The starting design is a nanobody modelled against a PDZ domain-containing protein from Streptomyces sp. MZ04, lying across the target's strands and adjoining loops.

Target sequence: MARPALGVEAVDAPGGPGALLVGVHSPGPGHTAGLVRGDVLLAFGKTRIGSAKGLAAAVAAAEPGRSVTLTVRHESGDRQFLSATPGFVT

Starting nanobody: QVQLVESGGGLVQSGDSLRLSCTASGRISILDYMGWYRQAPGKRRELVADIDDGGGTVYADSVKGRFTISRDNTKDTVYLQMNSLKPEDTAVYYCNALSIEGPGQYWGKGTQVTVSS

The predicted pose of the binder on its target:
Amino acid sequence: MARPALGVEAVDAPGGPGALLVGVHSPGPGHTAGLVRGDVLLAFGKTRIGSAKGLAAAVAAAEPGRSVTLTVRHESGDRQFLSATPGFVT
Amino acid sequence: QVQLVESGGGLVQSGDSLRLSCTASGRISILDYMGWYRQAPGKRRELVADIDDGGGTVYADSVKGRFTISRDNTKDTVYLQMNSLKPEDTAVYYCNALSIEGPGQYWGKGTQVTVSS
Repeated sequence: MARPALGVEAVDAPGGPGALLVGVHSPGPGHTAGLVRGDVLLAFGKTRIGSAKGLAAAVAAAEPGRSVTLTVRHESGDRQFLSATPGFVT
Repeated sequence: QVQLVESGGGLVQSGDSLRLSCTASGRISILDYMGWYRQAPGKRRELVADIDDGGGTVYADSVKGRFTISRDNTKDTVYLQMNSLKPEDTAVYYCNALSIEGPGQYWGKGTQVTVSS
């Protein structure tokens, strides 16, 4: 049973909005996109991400194989747009 | 395209306060995040403070309790109140704004803050 997936594990970002990545599976769509542990996901496409639950919902609604722009804040504090293509998880 | 114009920098003494302002103009999508970064000579640029359009804030540990970020969405302006300044706060301070919808990230030209001992 295949589901859209980004290949990340997230918790709510402490003290602010977003989903803090506590794991990035390698290989996987998140790893390929350039996500690393410690990144805070702020948006998935045009959907603003306020929490780990919000990220999970946004990923679940994505079309697998279709590229999506991610808005991230790295541990350095720098923000970046990345491109990810969610896949399926078995 | 969006232009960011900073103001309020200057030379001050240790223990003084300064208030920075940054106003966005041009073709403006909703600015989901506005914030301040700083770069001292020989150091990497670091986040100082960030604020979303709903008032959620993030601060660097080195400025917590001394600096306060705030935002006026009706003017597309972000402020940084800097209290109890230290020589270690000396840097060029850059305004940053990010729009998810655009998408776009924008930087100001920076304003110098110098804190003498």

Numbering runs sequentially along each chain, without an antibody scheme. Binder D32 in CDR1 and D52 and D53 in CDR2 form salt bridges with target R48, while binder D50 pairs with target R79. In CDR3, binder L98 rests against target T71, R79 and F81, and binder I100 against target A43, K46 and R48. The framework meets target G77 and D78.

All structures and binding effects here are computed estimates that experiments would need to confirm. Each step makes swaps in the best binder so far, called the reference.

Q: Can I order Y33→V/D52→E without worrying about losing binding?

A: No, predicted binding drops. The small valine in CDR1 keeps tyrosine's contact with target R79 but no longer reaches target L42. Glutamate preserves the charge at 52, yet lies against target P17 instead of pairing with target R48. Framework L47 also loses target G77. The start remains the reference.

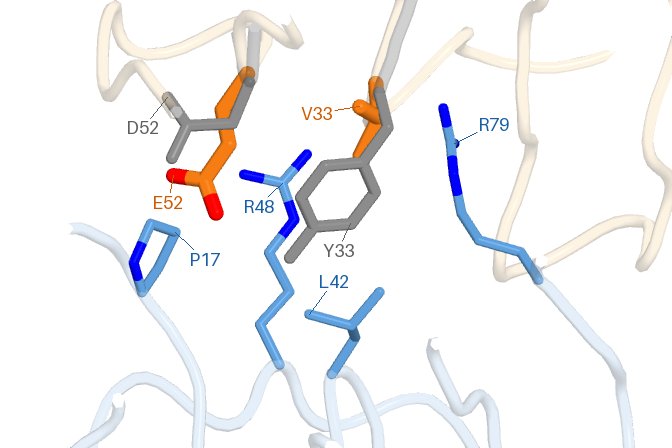
Y33→V/D52→E, with old side chains in gray, new ones in orange, and target P17, L42, R48 and R79 in blue. Here and below, any dashes link polar atoms that lie close in one sampled model; some don't hold up in repeat predictions, and the text doesn't count them.

Q: How is binding affected by D32→K/Y33→L/D52→A?

A: Very negatively, in the prediction, and no reliable pose emerges. Both aspartates paired with target R48, so removing them and placing a lysine nearby plausibly turns attraction into repulsion. The leucine's effect cannot be separated out.

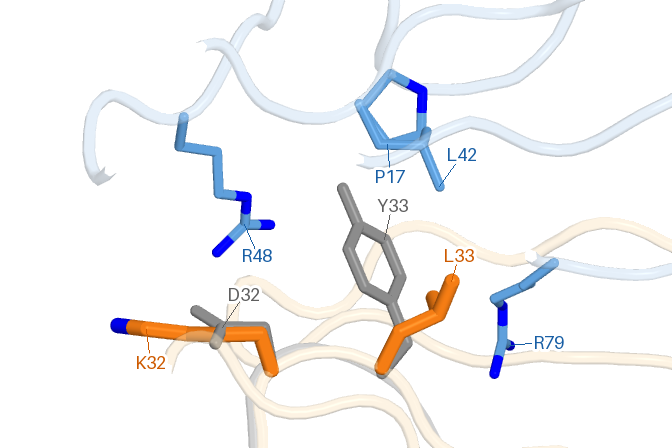
Y33→L and D32→K, laid onto the reference pose near target L42, R48 and R79.

Q: Does Y33→L/P103→E retain, exceed or fall short of the reference's binding?

A: It is predicted to exceed it, and becomes the reference. Binder L33 keeps target R79 while giving up target L42. In CDR3, proline rested on target F81, whereas glutamate lies against target T69 and hydrogen-bonds to it. A carboxylate suits threonine's hydroxyl, which may explain the gain, though neither swap is tested alone.

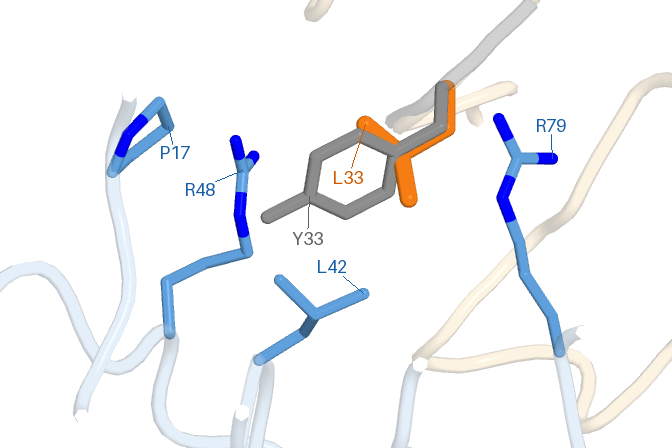
Y33→L beside target L42, R48 and R79.

Q: Can I order D52→K/E101→D and expect to keep binding?

A: No, binding likely drops sharply, and the model cannot place the binder with confidence. Lysine puts a positive charge where aspartate paired with target R48. Shortening E101 in the binder's CDR3 may also strain its salt bridge to target K46.

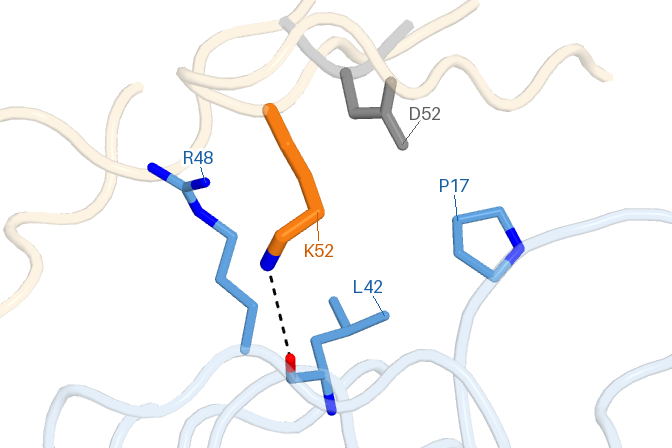
D52→K near target P17, L42 and R48.

Q: What does D50→W/I100→M do to binding?

A: It greatly weakens predicted binding, leaving no dependable pose. Bulky, neutral tryptophan cannot replace the salt bridge to target R79. Flexible methionine may also fit target A43, K46 and R48 less snugly than branched isoleucine.

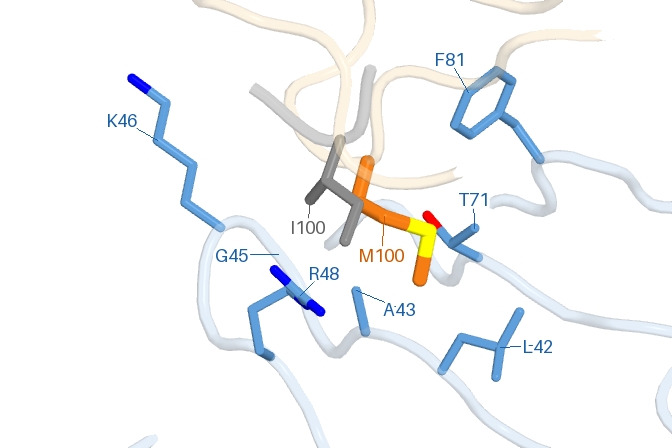
I100→M, overlaid on the reference pose near target A43, K46 and R48.

Q: Does S99→K/I100→Q match, beat or trail the reference?

A: It trails far behind in the prediction, with its placement unresolved. Binder S99 only grazed target F81, but lysine adds positive charge to a loop facing a basic surface. Glutamine puts a polar amide where isoleucine offered nonpolar packing. Either could hurt.

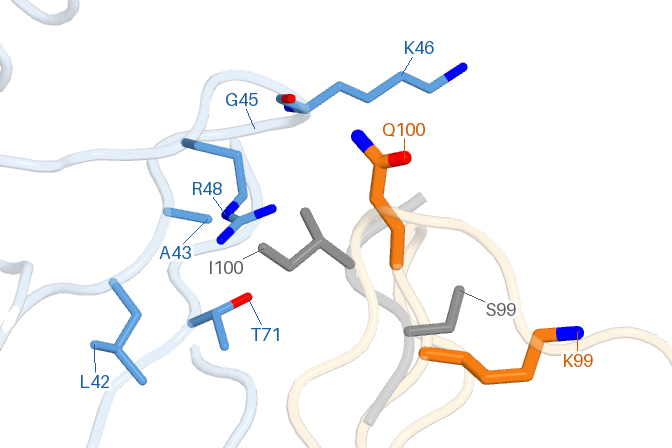
S99→K/I100→Q, laid onto the reference pose by target A43, K46 and R48.

Q: Can I order L98→F/I100→P without sacrificing binding?

A: No, a large loss is expected, and no trustworthy pose appears. Both of these CDR3 packing residues change shape together. Phenylalanine needs more room against target T71, R79 and F81, while proline restricts the backbone and may bend the loop away.

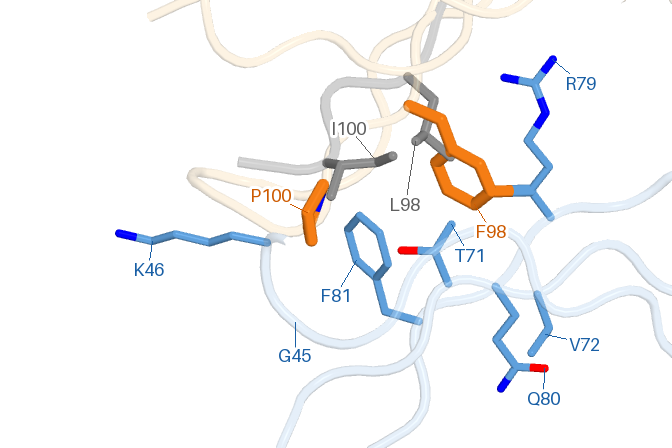
L98→F/I100→P with target K46, T71, R79 and F81.

Q: How is binding affected by N96→W/I100→L/G104→R?

A: Computed binding suffers badly, and the pose is uncertain. Tryptophan replaces a small CDR3 amide that hydrogen-bonded to target R79, leucine shifts the branch point at 100, and arginine replaces a flexible glycine near target F81. Crowding is a possible cause.

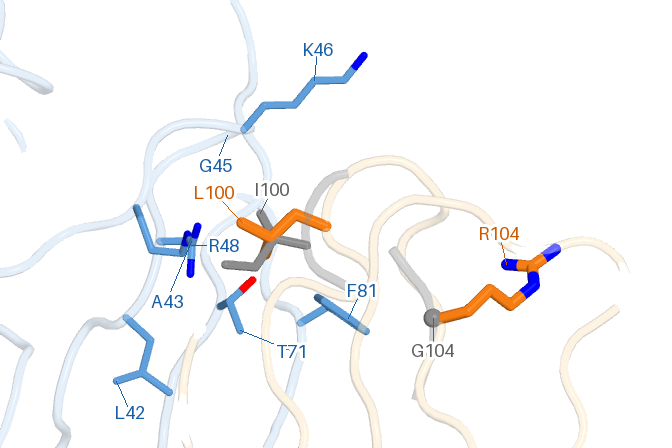
I100→L and G104→R near target A43, K46, R48 and F81.

Q: Does D53→Y/N96→G/I100→T retain, exceed or fall short of the reference's binding?

A: It is predicted to fall far short, without a settled pose. The swaps remove a charged partner of target R48, a hydrogen-bond partner of target R79 and some nonpolar surface facing target A43. These losses may add up.

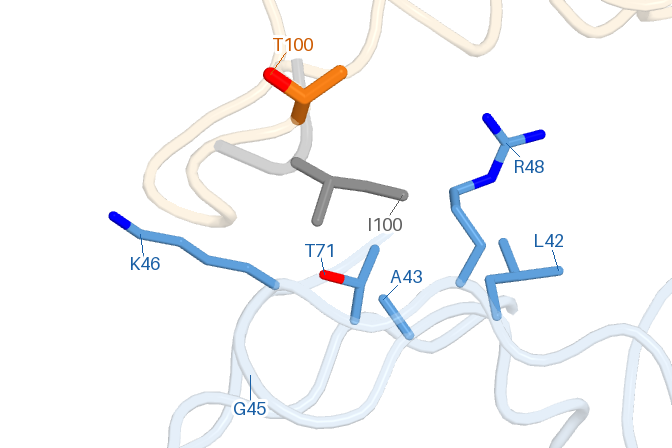
I100→T, superimposed on the reference pose beside target A43, K46 and R48.

Q: Can I order V58→Y/N96→D without worrying about binding?

A: No, binding is expected to drop. Tyrosine in CDR2, like valine, only brushes the target. Binder D96 turns a hydrogen bond with target R79 into a salt bridge, and framework Y37 gains a hydrogen bond to that arginine, but binder Q105 loses its bond to the arginine's backbone. The contacts do not clearly explain the decline.

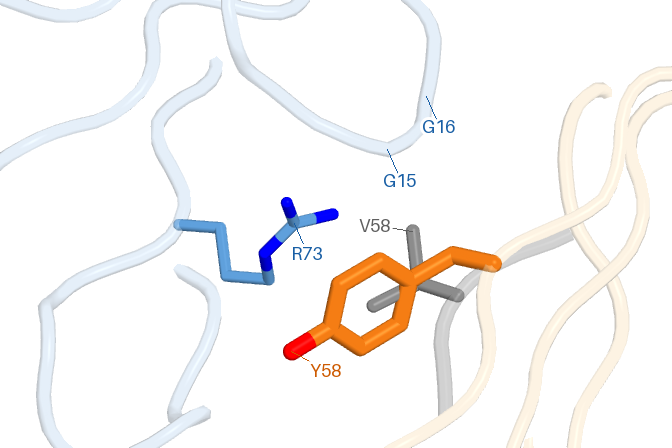
V58→Y beside target G15, G16 and R73.

Q: How does binding respond to D53→N/L98→Y?

A: Very poorly, by the model's estimate, and no convincing complex forms. Asparagine keeps aspartate's size but lacks the charge that paired with target R48. Tyrosine brings a larger ring to leucine's place on the target strands. Their shares of the loss are unknown.

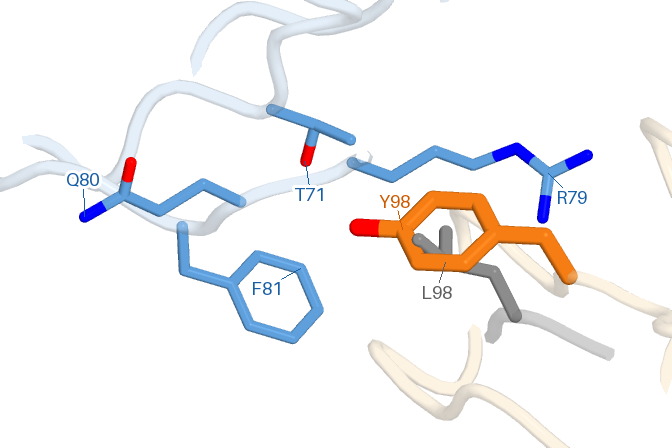
L98→Y with target T71, R79 and F81.

Q: Does D50→Q/L98→M/E103→W match, beat or trail the reference?

A: Its computed binding trails by a wide margin, and its position is unclear. Glutamine removes the charge facing target R79, methionine makes the packing at 98 more flexible, and tryptophan removes the carboxylate bonded to target T69. Losing acids probably suits this basic site poorly.

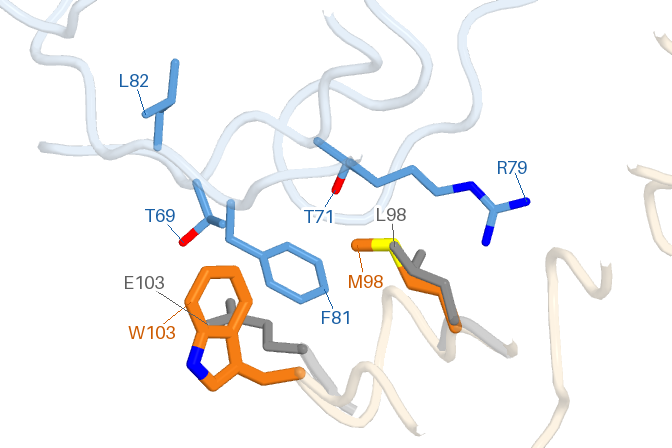
L98→M and E103→W, laid onto the reference pose near target T69, T71, R79 and F81.

Q: Can I order D52→E/V58→F/E103→D and expect to keep binding?

A: No, modelled binding falls. Binder E52 again trades target R48 for target P17, and binder F58 makes only glancing contact. The shorter binder D103 leaves target T69 to pair with target K46, which loses its salt bridge to binder E101 but gains backbone hydrogen bonds from binder I100 and E101. Even swaps that preserve charge can reshuffle partners.

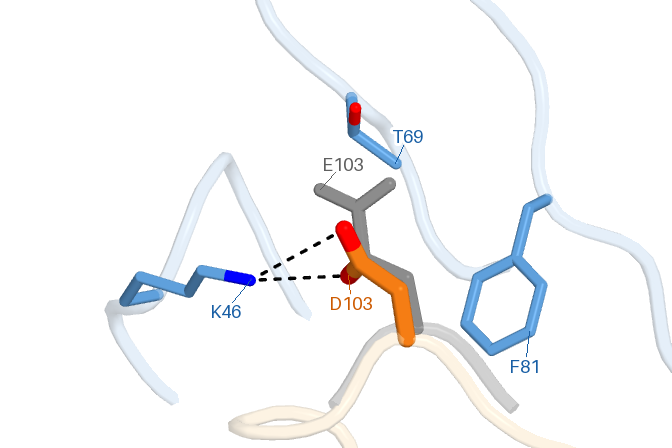
E103→D among target K46, T69 and F81.

Q: How is binding affected by D53→S/G54→D/G104→K?

A: Positively, the model predicts, and all three swaps join the reference. Binder S53 holds target R48 by a hydrogen bond in place of a salt bridge, while position 54, previously without a steady contact, supplies a new salt bridge. This arrangement may satisfy the arginine better. Binder K104, like glycine, just skims target F81. Binder V58 now rests on target R73, and binder E103 on target F81.

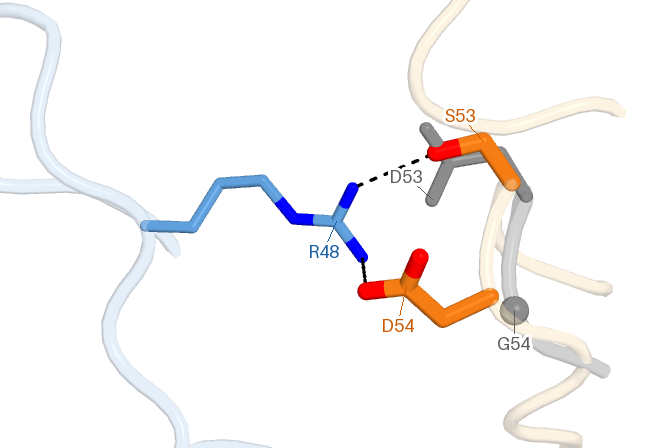
D53→S and G54→D around target R48.

Q: Does S53→E/L98→Y retain, exceed or fall short of the reference's binding?

A: It falls far short in the prediction, with no reliable placement. Glutamate replaces the serine bonded to target R48 and may crowd like charges between binder D52 and D54. Tyrosine again adds bulk against the target strands.

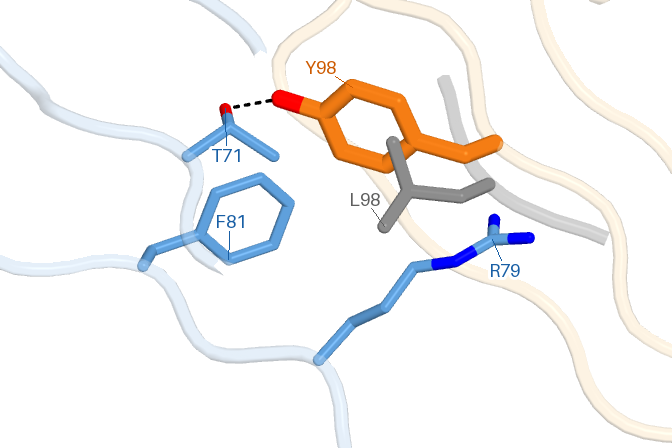
L98→Y facing target T71, R79 and F81.

Q: Can I order D32→Q/L33→D/V58→D without sacrificing binding?

A: No, a steep drop is predicted, and the pose is undetermined. Binder D32 only grazes target R48 in this reference, but binder L33 and V58 lie against target R79 and R73, respectively. Short, charged aspartates probably replace that packing poorly, even beside arginines.

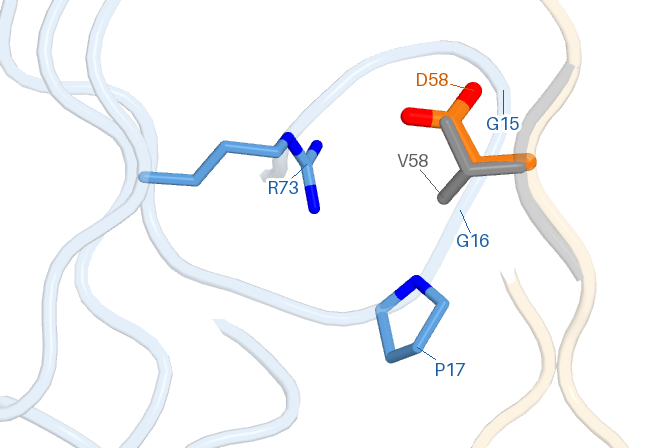
V58→D, overlaid on the reference pose near target G15, G16, P17 and R73.

Q: What does D50→Q/D52→Q/L98→Y do to binding?

A: It severely reduces expected binding, leaving no credible pose. Glutamines can hydrogen-bond but cannot reproduce the salt bridges to target R79 and R48. Loosening both sites while enlarging residue 98 may be too much to absorb.

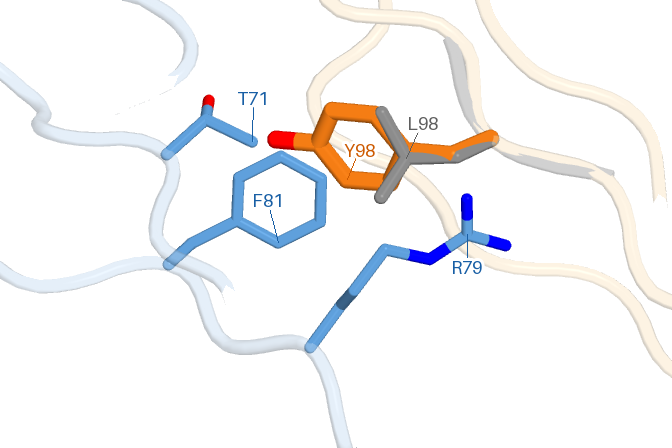
L98→Y, laid onto the reference pose by target T71, R79 and F81.

Q: Does D52→W/T57→H/L98→Y match, beat or trail the reference?

A: It is predicted to trail. Binder Y98 keeps leucine's contacts and hydrogen-bonds to target T71, so tyrosine can fit here. Binder W52 trades a salt bridge for packing across target P17, L42 and R48, while position 57 stays peripheral. Binder D50 and Q105 gain contacts, but binder L33, S53 and V58 lose their holds on target R79, R48 and R73, which may outweigh the gains.

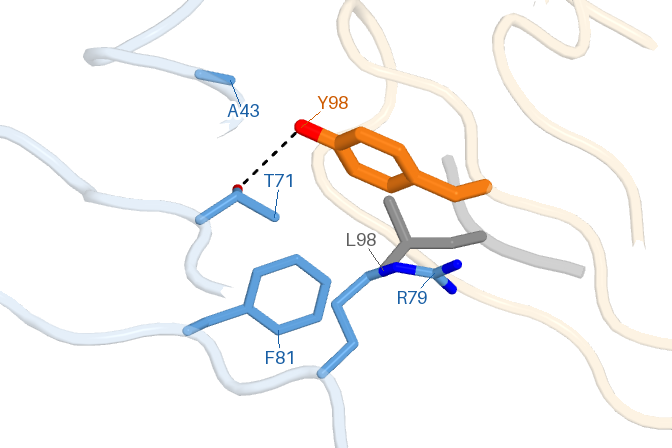
L98→Y beside target A43, T71, R79 and F81.

Q: Can I order L33→F/M34→V/D52→N without worrying about losing binding?

A: Yes, predicted binding improves, and this becomes the reference. Where leucine touched target R79, phenylalanine lies against target L42 and R48; a flat ring suits both leucine and arginine. Binder position 34 has no steady contact before or after. Binder N52 gives up the salt bridge to target R48, perhaps affordably because binder D32 and D54 both pair with it. Framework R45 also loses target D78, and binder I100 leaves target R48.

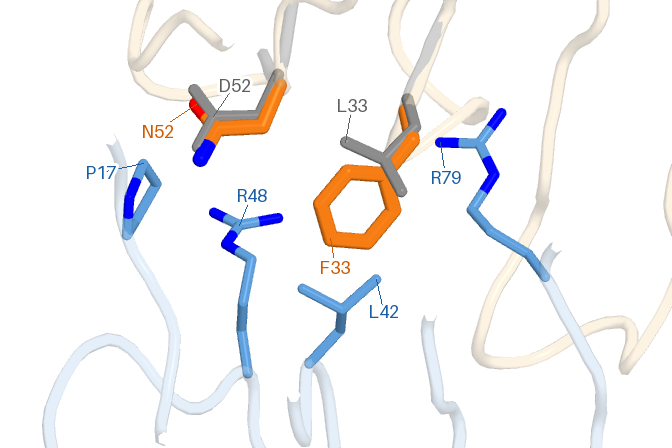
L33→F and D52→N near target P17, L42, R48 and R79.

This reference is the best design overall and is predicted to bind far better than the start. It carries Y33→F/M34→V/D52→N/D53→S/G54→D/P103→E/G104→K.

Final nanobody: QVQLVESGGGLVQSGDSLRLSCTASGRISILDFVGWYRQAPGKRRELVADINSDGGTVYADSVKGRFTISRDNTKDTVYLQMNSLKPEDTAVYYCNALSIEGEKQYWGKGTQVTVSS

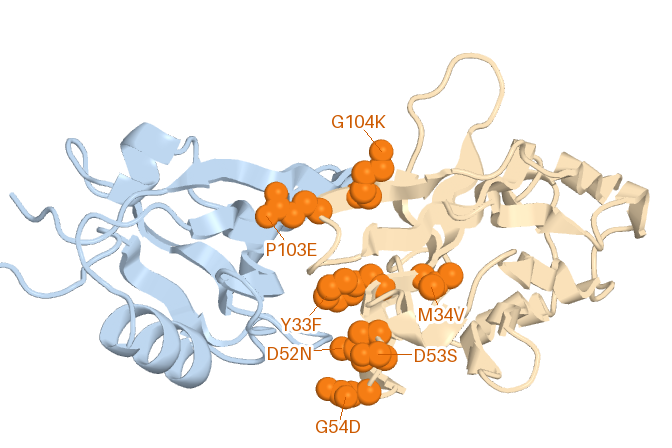
The final complex, with the target pale blue, the binder pale orange and side chains that differ from the start as orange spheres.

The predictions favor a binder that meets this basic surface with well-placed acids and close nonpolar packing. Target R48 is served by binder aspartates at 32 and 54, a small hydroxyl at 53 and an aromatic ring at 33. Target R79 takes an aspartate at binder position 50 and amides at 96 and 105. Binder glutamates at 101 and 103 reach target K46 and T69. Aliphatic binder L98 and I100 cover the target strands and adjoining loop, with binder V58 on target R73 and framework Y37 on target G77.

The predictions disfavor variants that place lysine beside target R48, neutralize binder D50, lengthen binder D52 to glutamate, or turn the packing residues at 33 and 58 into aspartates. Every variant replacing binder L98 or I100 also fares worse. Because swaps always come in groups, these preferences are inferences about combinations, and no single swap is established as the cause.